# Editing a nanobody against a biotin/lipoyl-containing protein

The target is a biotin/lipoyl-containing protein from Actinomycetes, possibly a single domain of it: MKNEVVVPELGEGVTDGFVVVWLKEVGETIDAGEGLVEVMTDKANVEVPAPSSGTLAEILVEADMRVKVGQTLAVIDSSS

The starting binder is a nanobody: QVQLVESGGGLAQAGGSLRLSCAASGRTSSILVVAWFRQPPGKEREFVAAGFWRSGNTYYADSVKGRFTISRDNAKNTVYLQMNSLKPEDTAVYYCAAIVDRGGKRRNWFDYWGQGTQVTVSS

Structure prediction before any mutation:
């Protein structure tokens, strides 16, 4: 089963940010709620949690790239 | 294991220019982002500009866009903030800060901070 990891709300009035660093690598096992990636805004760093447990199957947006609220960042394969 | 030192602050008149420097030392190869923040008198610290170390991508707070430019000199491990068309509202203590590649879960917003340099812009 494939689950998309999306950019969450980044704060009031904030529509975009930038990927700073991935905390997990493709192929790594992850638990729901674990931090996957940090997104920087002009107000804060937001740690994006895994929406589900599984394996990080694909990273769609690399570090240093601009992202918008709701944009898909990665895919988790939950195989259950 | 990264140290940041700001310099170049001082007094300026409205419409003038200043150039701030942020010298990085220590384990500088781990740096991912260097950013400038400022704290105006009686206000909270606010974002000014950021530069991504590897890509060279930059971005700016709306209040400084078109007036300030962030750049760096890789040979000196130094990031600059060129401040043009200065306004009294730019008066603040300016800090540089860095995000480094730690490989683990991060608890802080930025990993390392300088001590700050005062910029005062008079009318």
């Amino acid at each position: 089963m494939k689950n998309e990891v999306v950019v969450p709300e980044l704060g009031e009035g904030v529509t975009d940010g930038f990927v700073v660093v991935w905390l997990k690598e493709v192929g790594e096992t992850i638990d729901a709620g674990e931090g996957l990636v940090e997104v920087m805004t002009d107000k804060a760093n937001v740690e994006v949690p895994a929406p589900s447990s599984g394996t990080l199957a694909e990273i769609l947006v690399e570090a240093d790239m601009r992202v918008k609220v709701g944009q898909t960042l990665a895919v988790i394969d939950s195989s259950s | 294991q990264v140290q940041l030192v700001e310099s170049g602050g001082g007094l300026a008149q409205a419409g003038g220019s200043l150039r701030l420097s942020c010298a990085a030392s220590g384990r500088t190869s781990s740096i991912l982002v260097v950013a400038w923040f400022r704290q105006p008198p009686g206000k909270e610290r606010e974002f000014v500009a950021a530069g991504f170390w590897r890509s060279g991508n930059t971005y700016y707070a709306d209040s400084v866009k078109g007036r300030f430019t962030i750049s760096r000199d890789n040979a000196k491990n130094t990031v600059y903030l060129q401040m043009n068309s200065l306004k009294p509202e730019d008066t603040a203590v300016y800090y540089c800060a860095a995000i480094v590649d730690r490989g683990g879960k991060r608890r802080n917003w930025f990993d390392y901070w300088g001590q700050g340099t005062q910029v005062t812009v008079s009318s």

The site spans the target's strands and loops. A hydrophobic patch, including Phe18, Val20, Val21 and Met40, lies among the acidic residues Glu38, Asp42 and Asp64. The nanobody meets it mainly through its CDR2 and CDR3 loops, with help from CDR1 and the framework.

Every structure and every effect on binding here is computed rather than measured. Each mutant is made from the best design so far and compared with it. Edited positions always belong to the binder, which is numbered sequentially rather than by an antibody scheme.

## Val33Tyr

Does Val33Tyr improve affinity for the target?

Prediction: No, affinity drops. Val33, in CDR1, only grazes the target's Val20 and Met40. With tyrosine there is no reliable model of the complex, perhaps because the large ring does not fit beside them. Valine stays.

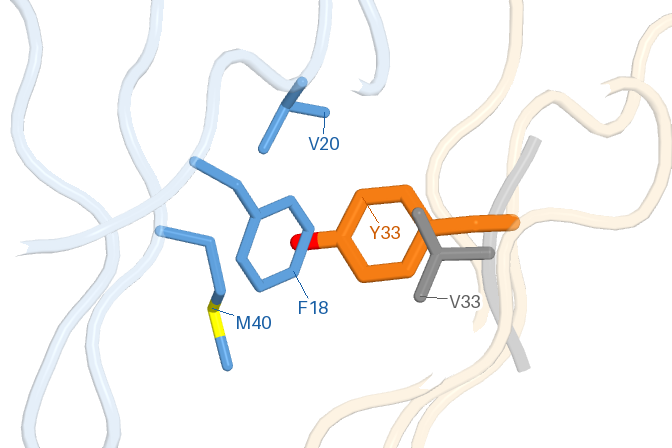
Val33Tyr beside Phe18, Val20 and Met40, with the old side chain gray, the new one orange and the target's residues blue. Dashes in these pictures mark polar contacts in a single prediction; a bond that most other predictions lack is treated as absent in the text.

## Phe52Lys and Gly104Val

Do Phe52Lys and Gly104Val give the target a stronger partner?

Prediction: No, a far weaker one. Phe52, in CDR2, rests against the target's Phe18, Met40 and Asp64, while Gly104, in CDR3, brushes its Leu23. The mutant's placement is uncertain. Burying lysine's charge could be costly, as could losing glycine's flexibility, but the effects cannot be separated.

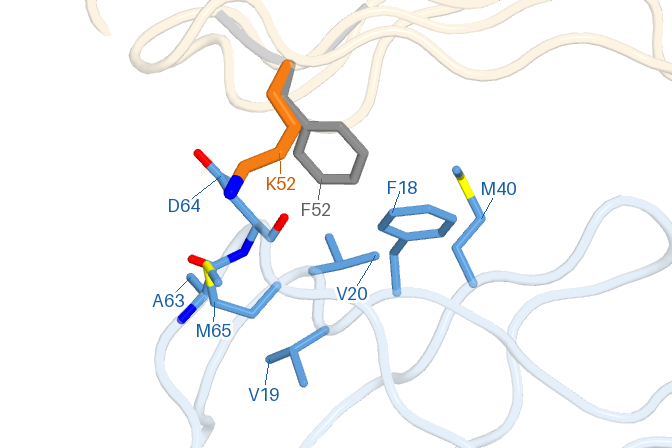
Phe52Lys, laid onto the earlier pose, near the target's Phe18, Met40 and Asp64.

## Ala50Ser

Does Ala50Ser compromise recognition of the target?

Prediction: No, recognition is essentially unaffected. Either side chain at this CDR2 position only skims the target's Met40. The binder's Phe110 gains contact with that methionine, to no evident benefit, and alanine stays.

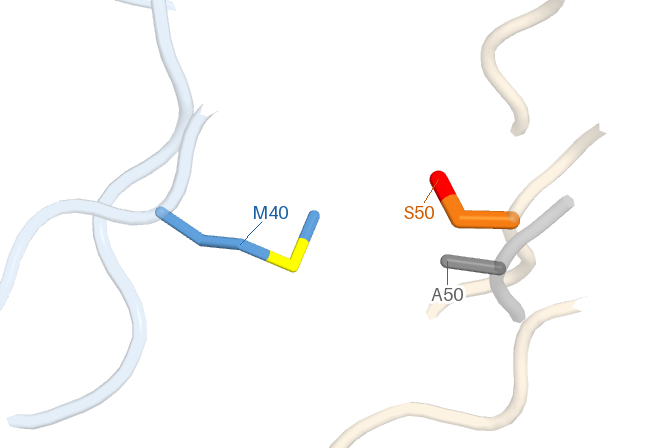
Ala50Ser next to the target's Met40.

## Phe52Gly

Does Phe52Gly raise affinity?

Prediction: Yes, affinity improves. Glycine gives up the ring's packing and makes only faint contact with the target's Phe18 and Asp64. Elsewhere, though, the binder's Phe47 reaches Met40, its Tyr59 reaches Asp16, and its Thr58 backbone hydrogen-bonds to Arg66. Removing the ring probably lets the neighboring residues settle against the target. This becomes the best design so far.

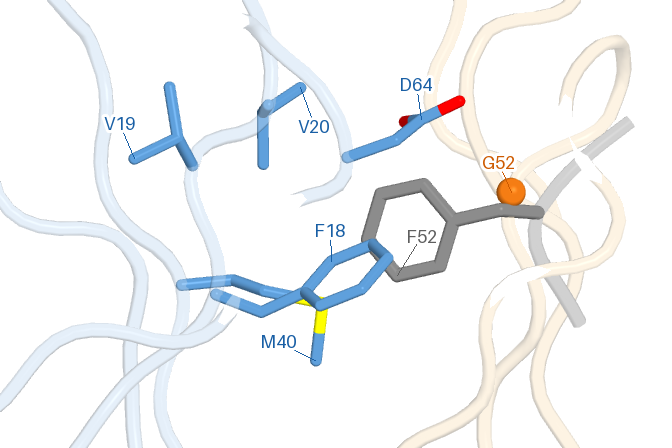
Phe52Gly near the target's Phe18, Met40 and Asp64.

## Ser55Thr and Trp109Tyr

Do Ser55Thr and Trp109Tyr make a stronger partner?

Prediction: No, a much weaker one. Ser55, in CDR2, hydrogen-bonds to the target's Asp64. Trp109, in CDR3, lies along the target from Asp42 to Asn45, with a backbone hydrogen bond to Asn45. Both edits look conservative, yet no dependable pose emerges. Threonine's extra methyl or tyrosine's smaller ring could be responsible.

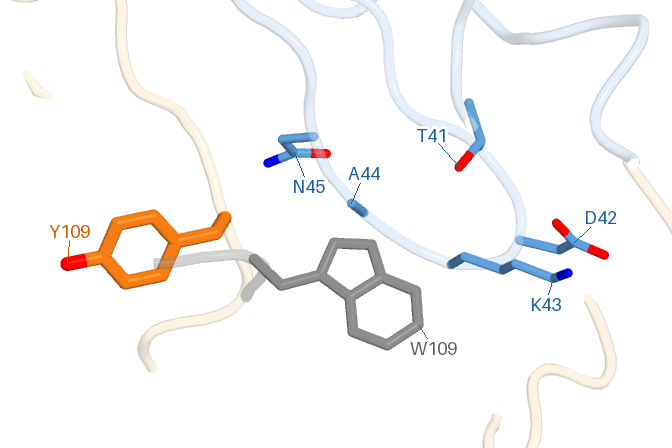
Trp109Tyr, laid onto the earlier pose, along the target's Thr41 to Asn45.

## Arg54Pro and Thr58Arg

Do Arg54Pro and Thr58Arg compromise recognition?

Prediction: Yes, severely. In CDR2, Arg54 lightly contacts the target's Asp64, and the Thr58 backbone bonds to its Arg66. The mutant cannot be placed with confidence. Proline may distort the loop, or the new arginine may repel Arg66.

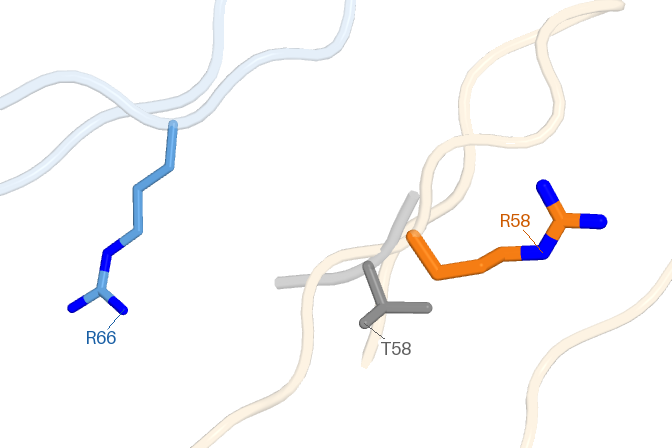
Thr58Arg beside the target's Arg66.

## Tyr59Trp

Does Tyr59Trp improve affinity?

Prediction: No, affinity falls. Tyr59, in CDR2, hydrogen-bonds to both the side chain and backbone of the target's Asp16, and also contacts Gly17, Phe18, Met40, Thr41 and Arg66. Tryptophan yields no trustworthy pose. In this design, its extra surface may not make up for the missing hydroxyl.

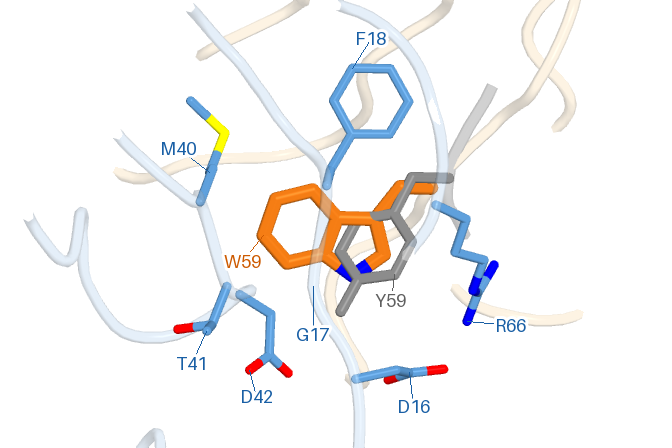
Tyr59Trp among the target's Asp16, Phe18, Met40 and Arg66.

## Ile99Leu

Does Ile99Leu give the target a stronger partner?

Prediction: No, a weaker one. Ile99, in CDR3, sits against the target's Val20, and leucine leaves the binding mode unresolved. The two are isomers, so the position of the branch may matter, either for that contact or for the loop's shape.

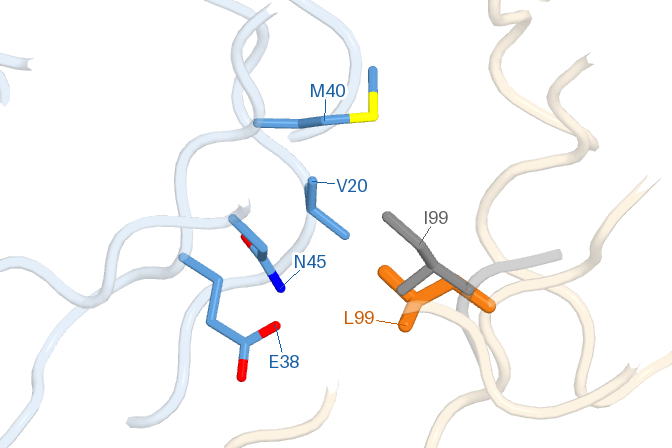
Ile99Leu near the target's Val20, Glu38, Met40 and Asn45.

## Gly52Tyr and Ser55Arg

Do Gly52Tyr and Ser55Arg compromise recognition?

Prediction: Yes, badly. Gly52 leaves room near the target's Phe18, and Ser55 bonds to its Asp64. Arginine could in principle pair with that aspartate, but no convincing complex forms. Crowding is plausible, since tyrosine restores a ring where removing one helped, though either edit could contribute.

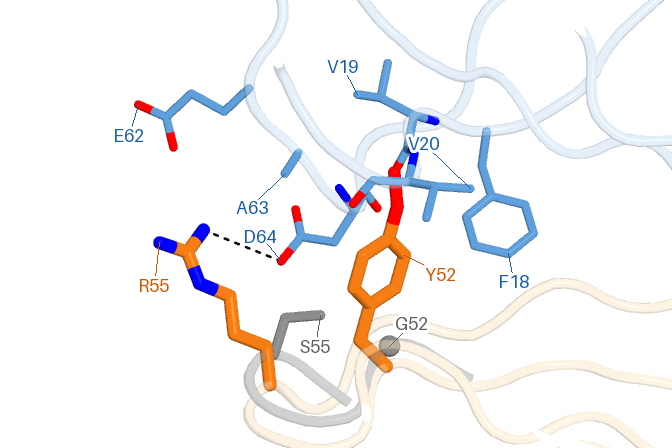
Gly52Tyr and Ser55Arg near the target's Phe18, Ala63 and Asp64.

## Asn57Asp and Tyr59Phe

Do Asn57Asp and Tyr59Phe increase affinity?

Prediction: Yes, affinity rises. Asn57, in CDR2, touches the target's Phe18 and bonds to the backbone of its Asp64. Aspartate keeps Phe18 but bonds to the Arg66 backbone instead, resting against a residue of opposite charge. Phe59 gives up tyrosine's hydrogen bonds and contacts Asp16, Phe18, Asp42 and Arg66.

The binder's Leu32 also gains contact with Ala63 and Asp64, and its Arg54 backbone bonds to Asp64. Meanwhile, its Phe47 and Ala50 leave Met40, and Ser55 loses one bond to Asp64. Neither edit can take sole credit, and both carry forward in the best design so far.

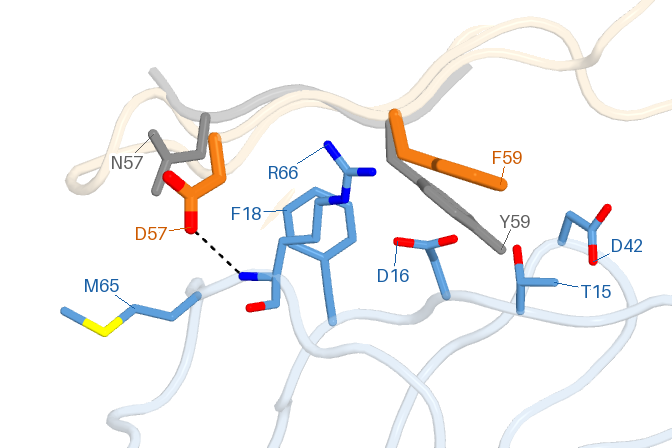
Asn57Asp and Tyr59Phe near the target's Asp16, Phe18 and Arg66, with the old binder laid onto the new pose.

## Asp57Thr and Phe59Trp

Do Asp57Thr and Phe59Trp make a stronger partner?

Prediction: No, a far weaker one. Thr57 still touches the target's Phe18 and Arg66, but lacks aspartate's charge and its bond to the Arg66 backbone. Trp59 gains Gly17 and Thr41 while losing Arg66, and the binder's Leu32 slips off Asp64. A looser hold on Arg66 may explain the drop.

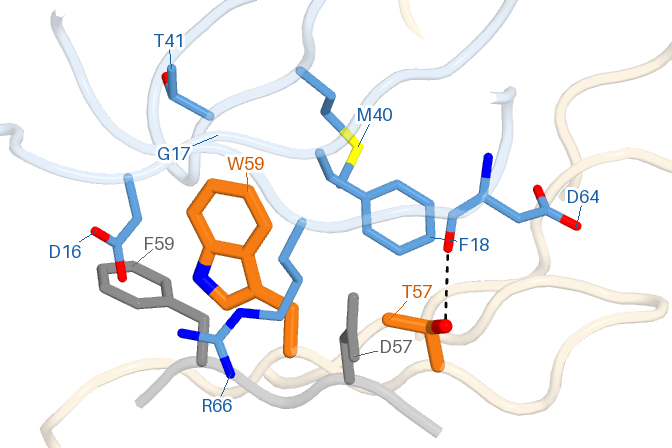
Asp57Thr and Phe59Trp near the target's Asp16, Phe18, Thr41 and Arg66.

## Gly52Phe

Does Gly52Phe compromise recognition?

Prediction: Yes, severely. Glycine hardly meets the target's Phe18 and Asp64, yet restoring the original ring leaves no credible pose. The present arrangement of CDR2 seems to need that space empty.

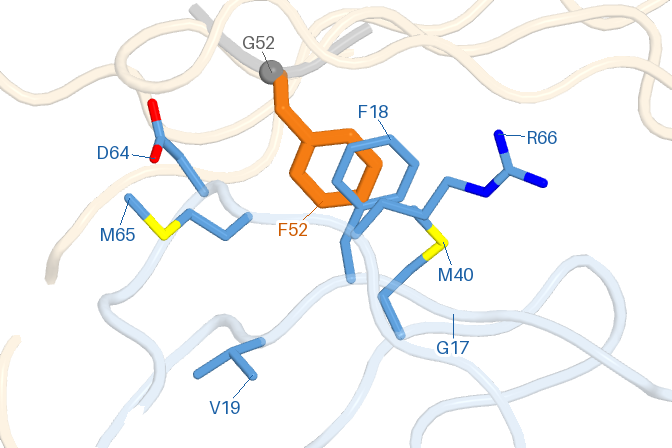
Gly52Phe, laid onto the earlier pose, near the target's Phe18, Met40 and Asp64.

## Ser55Gly

Does Ser55Gly improve affinity?

Prediction: No, affinity is steady. Serine's hydrogen bonds to the target's Asp64 disappear, as does the one from the binder's Arg54, and Leu32 leaves Ala63 and Asp64. New contacts may compensate: the binder's Leu32 meets Val21, Val33 meets Val20, and Phe47 meets Met40. Serine stays.

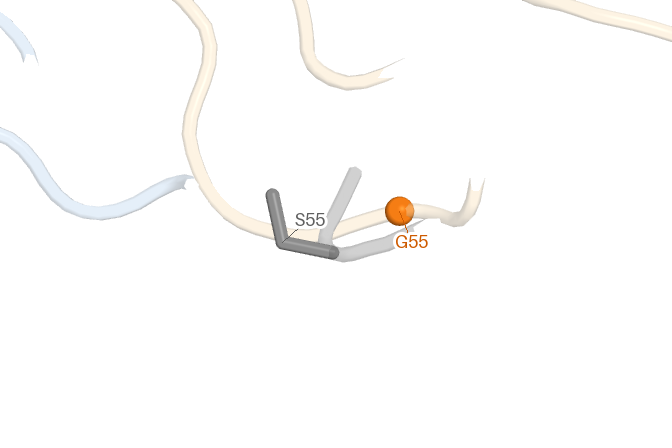
Ser55Gly, with the old binder laid onto the new pose and no target residue close enough to draw.

## Phe59Trp

Does Phe59Trp give the target a stronger partner?

Prediction: Yes, a stronger one. Tryptophan keeps phenylalanine's contacts with the target's Asp16, Phe18, Asp42 and Arg66, and adds Gly17 and Thr41. This becomes the best design so far.

The mutant differs from the earlier Asp57Thr and Phe59Trp pair only at position 57, which pins that loss on replacing aspartate with threonine. Tryptophan also fared poorly alongside Asn57, so its benefit appears to depend on Asp57.

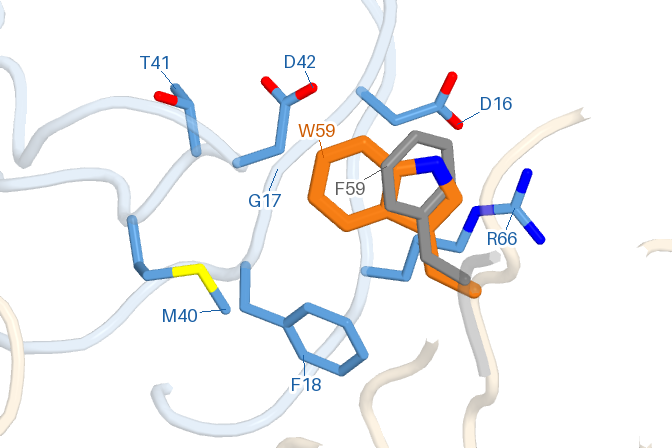
Phe59Trp among the target's Asp16, Gly17, Phe18, Thr41, Asp42 and Arg66.

## Leu32Phe

Does Leu32Phe compromise recognition?

Prediction: Yes, greatly. At this CDR1 position, both side chains touch the target's Val20, Ala63 and Asp64, so the contacts do not explain the loss. The larger, rigid ring may strain the fit.

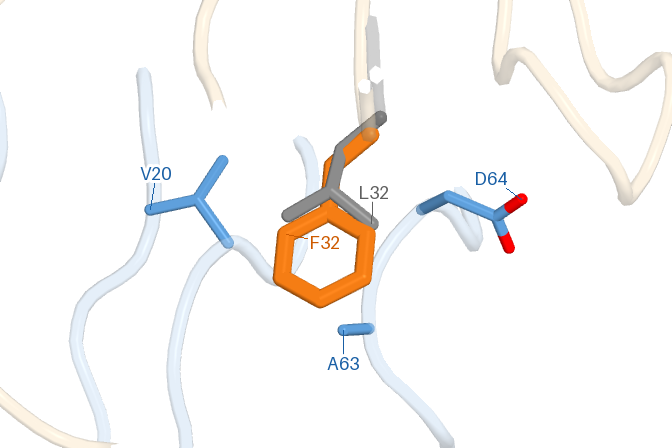
Leu32Phe against the target's Val20, Ala63 and Asp64.

## Gly52Phe and Thr58Ala

Do Gly52Phe and Thr58Ala improve affinity?

Prediction: No, affinity drops sharply. Phe52 regains the target's Phe18, Met40 and Asp64, and the binder's Trp59 reaches Met40. However, Ala58 loses the backbone bond to Arg66 and only brushes Phe18, while the binder's Leu32 pulls away from Val20, Ala63 and Asp64. The ring may wedge the surfaces apart, which fits its earlier effect alone. Alanine's share is unknown.

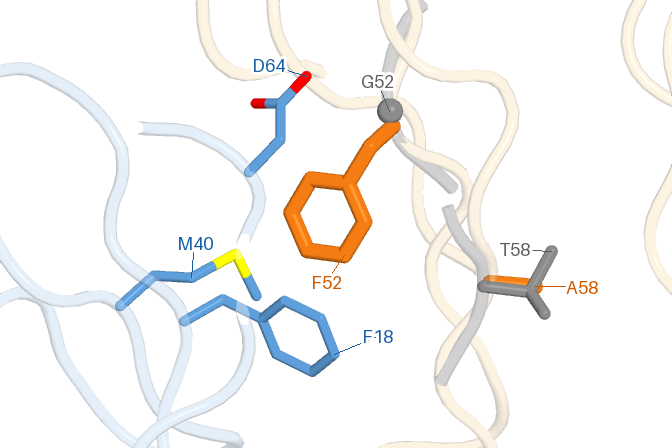
Gly52Phe and Thr58Ala near the target's Phe18, Met40 and Asp64, with the old binder laid onto the new pose.

## Leu32Val

Does Leu32Val make a stronger partner?

Prediction: No, an equivalent one. The shorter valine keeps the target's Ala63 and Asp64 but no longer reaches Val20, a contact that seems dispensable. Leucine stays.

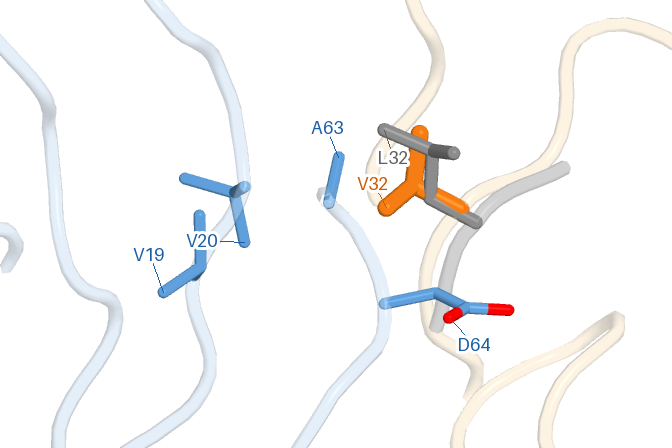
Leu32Val near the target's Val20, Ala63 and Asp64.

## What this target wants from a binder

The best design overall is the one from the single Phe59Trp edit: QVQLVESGGGLAQAGGSLRLSCAASGRTSSILVVAWFRQPPGKEREFVAAGGWRSGDTWYADSVKGRFTISRDNAKNTVYLQMNSLKPEDTAVYYCAAIVDRGGKRRNWFDYWGQGTQVTVSS

It differs from the start by Phe52Gly, Asn57Asp and Tyr59Trp, all in CDR2. It is predicted to bind far better, and its interface is modelled with confidence.

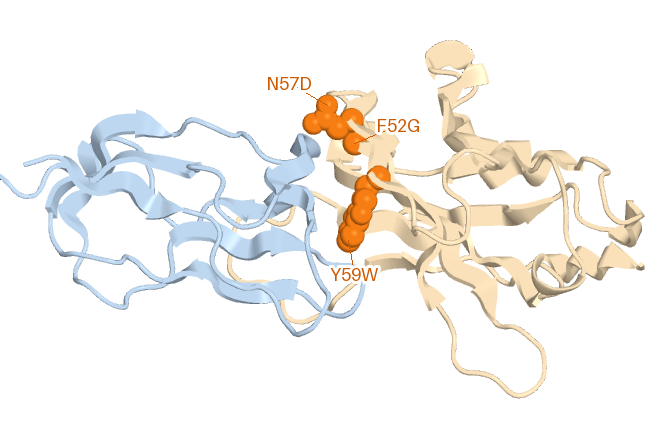
The final complex, with the target pale blue, the binder pale orange and the side chains that differ from the start as orange spheres.

The predictions favor a CDR2 that lies close to the target. Glycine at 52 makes room, Asp57 and the Thr58 backbone hold the target's Arg66, and Trp59, given Asp57, spreads over its Asp16, Gly17, Phe18, Thr41 and Asp42. The binder's Arg54 and Ser55 bond to Asp64, although glycine serves about as well at 55.

Around the hydrophobic patch, the predictions favor modest aliphatic side chains: leucine or valine at 32, valine at 33 and isoleucine at 99. Position 50 accepts alanine or serine.

CDR3 supplies the other side of the modelled interface. Its Trp109 lines the target's Thr41 to Asn45, Phe110 covers Met40, and Asn108 bonds to Asn45. Its Arg106 contacts Val20, Val21 and Glu38, and Lys105 forms a salt bridge with the target's Glu47. None of these five was edited alone, so their requirements remain open.

The predictions argue against the aromatic rings tried at 32, 33 and 52, leucine at 99, and threonine at 57 beside Trp59. Above all, they favor leaving position 52 small, because a side chain that touches more of the target can cost its neighbors their contacts.